Interviewer: The target is AP endonuclease: MKINGVELPDLDVLDLEVAEKFEKSLQNINNLKDRSKDMGLSENIRILCTAVFELFNTMFGEGTDRKIFGDKVNLLTCVTALEELVTQMSSRKNELEEKMKKYSPNRATRRNSK

The starting antibody Fv, with heavy (HC) and light (LC) chains each numbered sequentially, is: VH: QVQLQESGPGLVKPSETLSLTCTVSGGSISSGGYAWGWIRQPPGKGLEWIGSILGNILTYYNPSLKSRVTISVDTSKNQFSLKMNSMTAADTAVYYCARLIRERERGKGPSPLIYFDYWGQGTLVTVSS VL: QSALTQPPSVSGAPGQRVAISCTGSSANIGGYGYVHWYQQLPRTAPKLLIYGNDKRPSGVPDRFSGSQSGTSASLVITGLQPEDEADYFCQSLDDAFFDIVFGTGTKVTVL

Backbone model:
């Protein structure tokens, strides 16, 4: 997948560990966004960009933030990259779920009916 | 084509919580590339963005609403919802749900295009004793 | 919170040209560089009219055009028709956290 023009490995969006890491990281960013709206501009940039760096390193491995962002700490670039990742993860998940329904609709329904 | 329809109470008492639901048809709420938003319009006045949700988790809220707002998604019902606490007469408005396009022009700077391509019909919410 | 400034109203006779300004700042239009426009016919929901400054969705006539420069944008309607009588809103992002801001709205009256 490509984020901010940087090629990254594809993630297995149907893997439980991958999904749980991603969801937890996004919830942490939501919590920081609520708190940071009461702070000054420089502290907002530091806190939110650091959280975005940590998200990418959690999902793709140590040093990924430096590959994407270099040494720049820029809020617009960080939030744009985050939204790009969320969009691509959601699109990939939806594509795979549609393919699974096409091939095994009754099995998916049976397993979800508990 | 995607269609959106708001549902919920038309009358809310002061200090109570508004709860609205938007039902999405003709497409999946989990489709990539889209966010889902709420906008309101007081009678005879302009549009005010309330908030949006991306990837069913990442939320964006209008700072002027001071965390009175919660937006959430129910993928099993293909719906997203608005809760707004502590309603007052100033919150009387038509409430719209809408789909938000998030895309980036190729070969351009980092700024995305973020705009609303499909809107619900709107539902009037009156806050009165 | 800042809104984008639009004239409250403009008017024209059928066949004429009208222009609607949308004035922002470096915190929104100047910082992000993109403005979108919505048409709201009486008692209806808004409808996307122009996106990305100058792009028309399918079904929008080419007599509607948009432009953006600096901290401002403009919507132009040529060959004004009676069905163009509506409210028009511009929309941009705010510099902080992709907040969405709308213009104050312009009522177009066809004489």
């Amino acid at each position: 997948m490509k984020i901010n023009g940087v090629e990254l490995p594809d993630l297995d969006v149907l893997d439980l560990e991958v999904a749980e890491k991603f969801e937890k990281s996004l919830q942490n960013i939501n919590n920081l966004k609520d708190r940071s709206k009461d702070m000054g501009l420089s502290e907002n940039i530091r806190i939110l960009c650091t959280a975005v760096f940590e998200l990418f390193n959690t999902m793709f491995g140590e040093g990924t933030d430096r590959k994407i962002f270099g040494d720049k700490v820029n809020l617009l670039t960080c939030v744009t990259a985050l939204e790009e990742l969320v969009t691509q993860m959601s699109s990939r998940k939806n594509e795979l779920e549609e393919k699974m329904k096409k091939y095994s609709p009754n099995r998916a329904t049976r397993r979800n009916s508990k | 084509q995607v269609q959106l329809q708001e549902s919920g109470p038309g009358l809310v008492k002061p200090s109570e919580t508004l709860s609205l639901t938007c039902t999405v048809s003709g497409g999946s709420i989990s489709s990539g590339g889209y966010a889902w938003g709420w906008i309101r319009q007081p009678p005879g006045k302009g549009l005010e963005w309330i908030g949006s949700i991306l990837g069913n988790i990442l939320t964006y809220y209008n700072p002027s609403l001071k965390s009175r707002v919660t937006i959430s998604v129910d993928t099993s019902k293909n719906q997203f919802s608005l809760k707004m606490n502590s309603m007052t007469a100033a919150d009387t408005a038509v409430y719209y749900c809408a789909r938000l396009i998030r895309e980036r022009e190729r070969g351009k700077g980092p700024s995305p295009l973020i705009y609303f391509d499909y809107w619900g019909q709107g539902t009037l919410v009156t806050v009165s004793s | 919170q800042s809104a984008l400034t639009q004239p409250p109203s403009v008017s024209g006779a059928p066949g004429q040209r009208v222009a609607i300004s949308c004035t922002g700042s470096s915190a929104n239009i100047g910082g992000y560089g993109y403005v979108h426009w919505y048409q709201q016919l009486p008692r209806t929901a808004p409808k996307l009219l122009i996106y990305g400054n100058d792009k028309r969705p399918s079904g929008v006539p080419d007599r509607f055009s948009g432009s953006q420069s600096g901290t401002s944008a403009s919507l132009v309607i040529t060959g004004l028709q009676p069905e163009d009588e509506a409210d028009y809103f511009c929309q941009s992002l705010d510099d902080a956290f992709f907040d969405i801001v709308f213009g104050t709205g312009t009522k177009v009256t066809v004489l």

Designer: All structures and binding outcomes here are computed predictions, and none has been measured.

Interviewer: Do HC Ser30Leu and Gly55Ser compromise binding relative to the starting design?

Designer: Yes, predicted binding falls sharply. Ser30 in CDR-H1 and Gly55 in CDR-H2 originally just graze the target around Ser90. Larger side chains may crowd that helix, but the variant has no reliable pose to check.

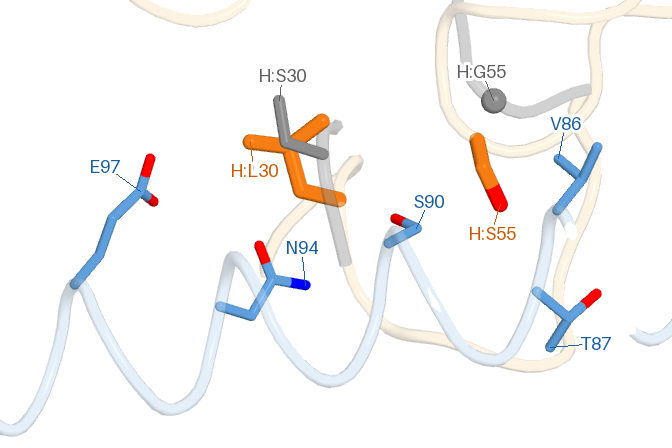
HC Ser30Leu and Gly55Ser near target Val86, Ser90 and Asn94, with old side chains gray, new ones orange and target residues blue. Throughout, dashed lines are the polar contacts of just the one model drawn; the text counts only contacts that most of the models share.

Interviewer: What is the net effect of LC Ala96Gly and Phe98Leu?

Designer: A predicted gain, making this the working design. In CDR-L3, Phe98 spans target Leu76, Val79 and Glu83, whereas Leu98 keeps only Val79, and Gly96 now brushes target Leu75. Smaller residues may let the loop settle: LC Phe97 also reaches Val79, and HC Thr59 adds a hydrogen bond to target Asn30.

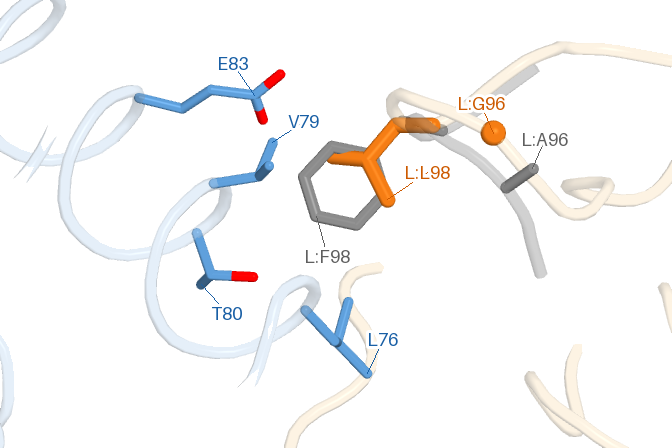
LC Ala96Gly and Phe98Leu with target Leu76, Val79 and Glu83.

Interviewer: Assess whether HC Gly55Gln and Pro112Leu, with LC Phe97Tyr, damage binding.

Designer: They do, severely, in the prediction. Gln55 presses against target Val86, Thr87 and Ser90, while Leu112 in CDR-H3 makes only slight contact. Tyr97 trades phenylalanine's packing on target Lys33, Leu48 and Val79 for Asn44 and a hydrogen bond to the Met39 backbone. The pose shifts, and new salt bridges apparently cannot offset lost CDR-H2 contacts, including Thr59's added bond.

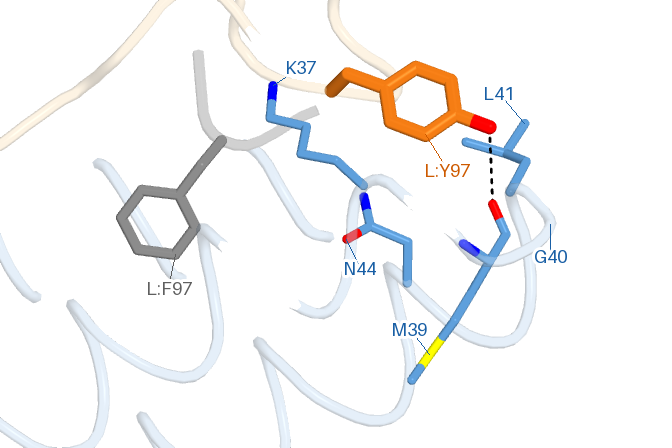
LC Phe97Tyr near target Met39 and Asn44, with the old binder laid onto the new pose.

Interviewer: Could you help me understand how HC Gly55Gln and Ile57Leu affect recognition?

Designer: Predicted recognition suffers greatly, and no dependable pose emerges. In the working design, Ile57 rests on target Glu23 and Leu26 and hydrogen-bonds to Asn30 through its backbone. Changing its branching while filling position 55 may distort CDR-H2.

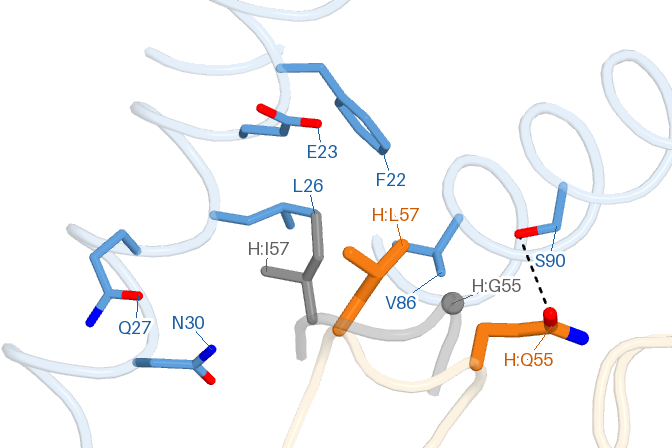
HC Gly55Gln and Ile57Leu near target Leu26, Asn30 and Val86.

Interviewer: How do HC Ile57Leu and Pro112Leu look for binding?

Designer: Poor, with a large predicted drop. Leu112 packs against target Leu76, which proline only grazes. Leu57 keeps target Leu26 but swaps Glu23 and Asn30 for Phe22 and Val86, and HC Thr59 loses its bonds to Asn30. That suggests CDR-H2 slips from its anchor.

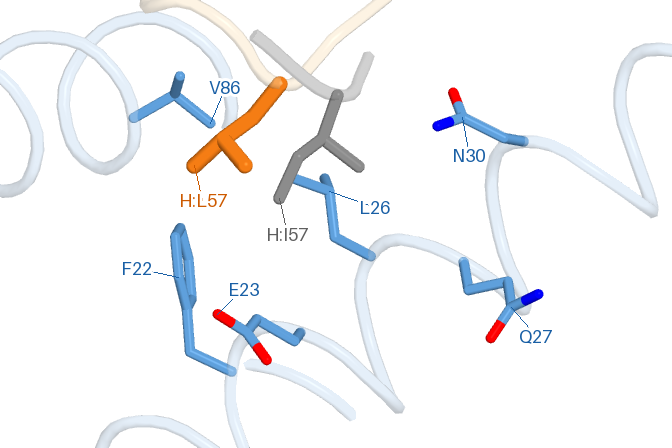
HC Ile57Leu with target Phe22, Leu26, Asn30 and Val86.

Interviewer: Do HC Leu100Glu and Pro112Leu compromise binding?

Designer: No, they are a predicted improvement, and both join the working design. Position 100 in CDR-H3 has no consistent target contact either way. Leu112 again meets target Leu76, a plausible hydrophobic gain, although HC Tyr60 and LC Phe97 lose some packing. This points toward Ile57Leu as the previous round's problem.

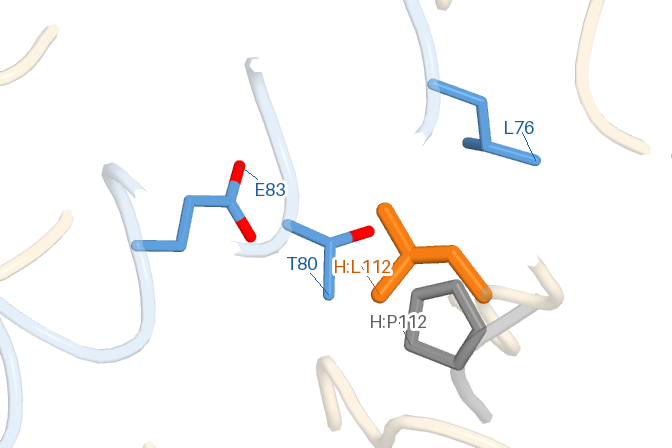
HC Pro112Leu with target Leu76, Thr80 and Glu83.

Interviewer: What is the net effect of HC Gly33Asn and Gly55Asn?

Designer: A predicted loss. Position 33 in CDR-H1 still only skims target Thr87. Asn55 hydrogen-bonds to Thr87 and packs on Val86 and Ser90, but HC Leu54 loses Val86 and Thr59 loses a bond to Asn30. The new contacts seem to displace existing ones.

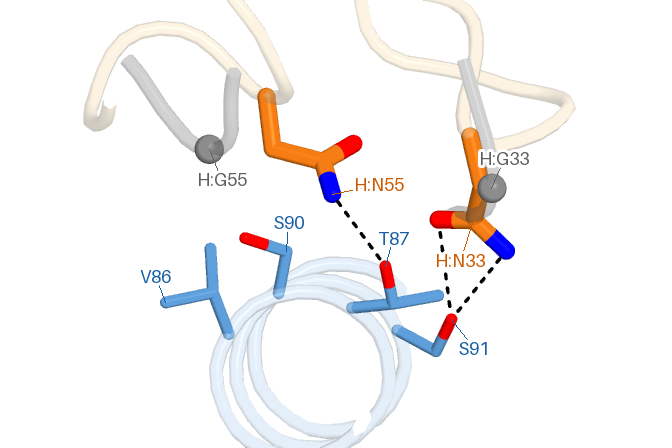
HC Gly33Asn and Gly55Asn near target Val86, Thr87 and Ser90.

Interviewer: Assess whether HC Ser30Asp and LC Leu98Pro damage binding.

Designer: They do; modelled binding suffers. Ser30 lies against target Asn94, whereas aspartate puts a negative charge near target Glu97, probably causing repulsion. Pro98 keeps target Val79, but neighbouring Phe97 rearranges, so either mutation could contribute.

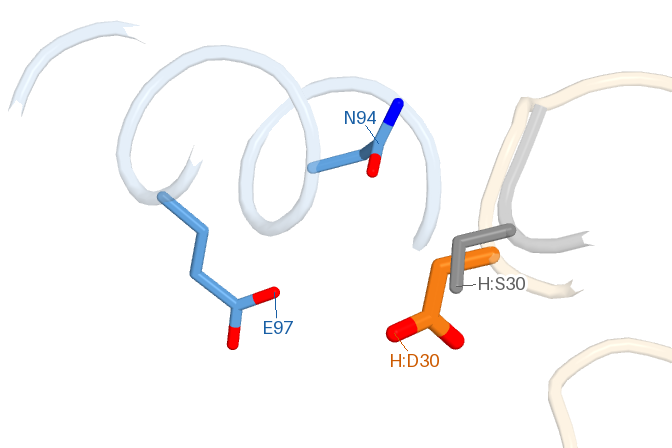
HC Ser30Asp with target Asn94 and Glu97.

Interviewer: How do HC Leu54Asn and Tyr60Lys affect recognition?

Designer: It is predicted to suffer badly, leaving no trustworthy pose. In the working design, Leu54 covers target Glu83 and Val86, and Tyr60 hydrogen-bonds to Glu83. Asparagine gives up hydrophobic surface, and flexible lysine may not reproduce tyrosine's geometry, despite its complementary charge.

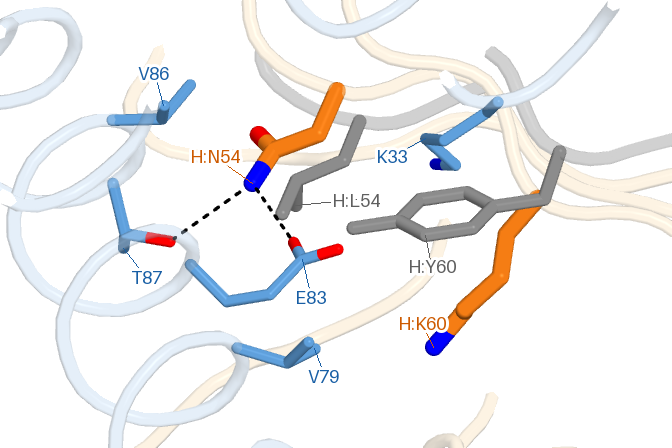
HC Leu54Asn and Tyr60Lys near target Lys33, Glu83 and Val86.

Interviewer: How do HC Leu54Ile and Arg102Asn look?

Designer: Very poor: predicted binding deteriorates steeply, and the pose is uncertain. Arg102 in CDR-H3 packs against target Glu83 and forms a salt bridge that short, neutral asparagine cannot replace. Isoleucine's branching may also fit less well between Glu83 and Val86.

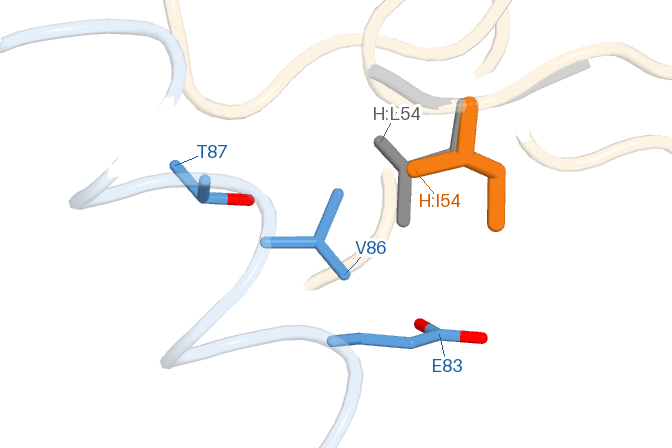
HC Leu54Ile near target Glu83 and Val86, with the variant laid onto the earlier design's pose.

Interviewer: Do HC Ser28Ile and Gly55Met compromise binding?

Designer: Yes, heavily, by prediction. Position 28 in CDR-H1 loses its faint contact with target Asn94. Met55 packs on target Val86 and Ser90, yet HC Thr59 again loses a bond to Asn30. Hydrophobic bulk seems no more welcome here than polar bulk.

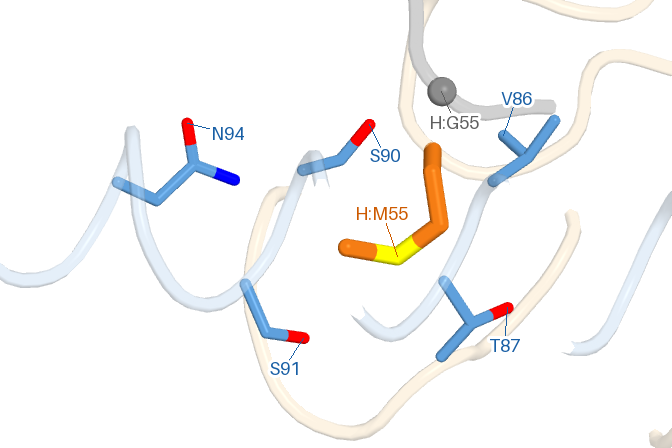
HC Gly55Met with target Val86, Thr87 and Ser90.

Interviewer: What is the net effect of HC Gly109Pro and Ile114Val, with LC Lys55Gln?

Designer: A predicted gain, and all are carried forward. Pro109 reaches target Leu76, which glycine does not, and HC Pro110 gains packing on target Thr80, though HC Arg104 loses a hydrogen bond to target Asn4. Proline may steady CDR-H3. HC position 114 and LC position 55, in CDR-L2, stay clear of the target, so contacts cannot explain their share.

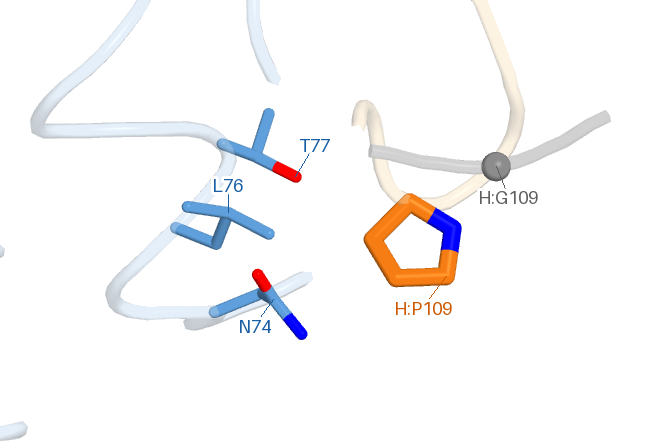
HC Gly109Pro with target Asn74, Leu76 and Thr77.

Interviewer: Assess whether HC Gly55Gln and Ile57Leu, with LC Leu93Phe, damage binding.

Designer: They do; predicted binding drops drastically, with no credible pose. Leu93 in CDR-L3 has no regular target contact to begin with. The HC pair repeats its earlier result, plausibly by disturbing the fit against target Leu26, Asn30 and Val86.

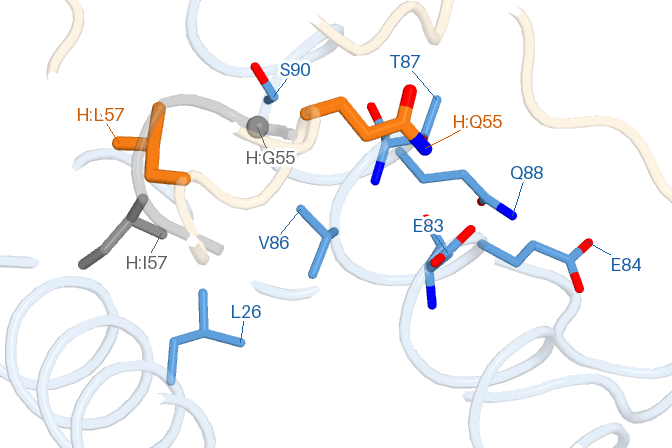
HC Gly55Gln and Ile57Leu near target Leu26 and Val86, with the variant laid onto the earlier design's pose.

Interviewer: How do HC Gly55Ala and Pro110Leu affect recognition?

Designer: Predicted recognition suffers. Leu110 exchanges proline's packing on target Thr77 and Thr80 for Leu76. Ala55 meets target Val86, while HC Ile57 loses Glu23 and Thr59 loses a bond to Asn30. Even a methyl group may be too much at position 55.

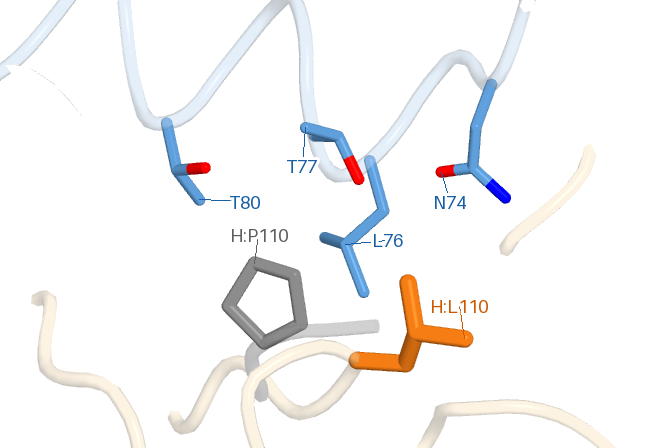
HC Pro110Leu with target Leu76, Thr77 and Thr80.

Interviewer: Which design comes out best?

Designer: The working design from round twelve, predicted to bind far better than the start. It carries HC Leu100Glu, Gly109Pro, Pro112Leu and Ile114Val, plus LC Lys55Gln, Ala96Gly and Phe98Leu: VH: QVQLQESGPGLVKPSETLSLTCTVSGGSISSGGYAWGWIRQPPGKGLEWIGSILGNILTYYNPSLKSRVTISVDTSKNQFSLKMNSMTAADTAVYYCAREIRERERGKPPSLLVYFDYWGQGTLVTVSS VL: QSALTQPPSVSGAPGQRVAISCTGSSANIGGYGYVHWYQQLPRTAPKLLIYGNDQRPSGVPDRFSGSQSGTSASLVITGLQPEDEADYFCQSLDDGFLDIVFGTGTKVTVL

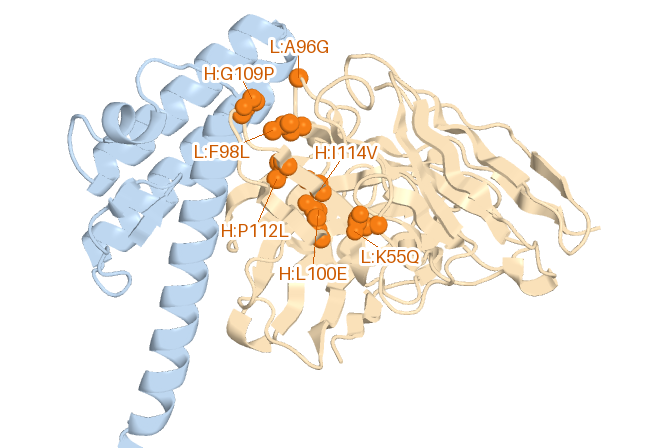
The final complex, with the target pale blue, the binder pale orange and side chains that differ from the start as orange spheres.

Interviewer: What does this target want from a binder?

Designer: The predictions favor hydrophobic side chains along its helices: HC Pro109, Pro110 and Leu112 around target Leu76 and Thr80, LC Leu98 on Val79, LC Phe97 on Lys37 and Asn44, and HC Ile57 and Leu58 on Leu26 and Leu82. They favor HC Leu54, Tyr60 and Arg102 surrounding target Glu83, HC Arg104 pairing with Glu84, and HC Thr59 hydrogen-bonding to Asn30.

They disfavor leucine at HC 57, negative charge at HC 30 and anything larger than glycine at HC 55. Mutations always come in groups, so individual roles remain inferences, but added contacts consistently fail to pay when the hold on target Asn30 loosens.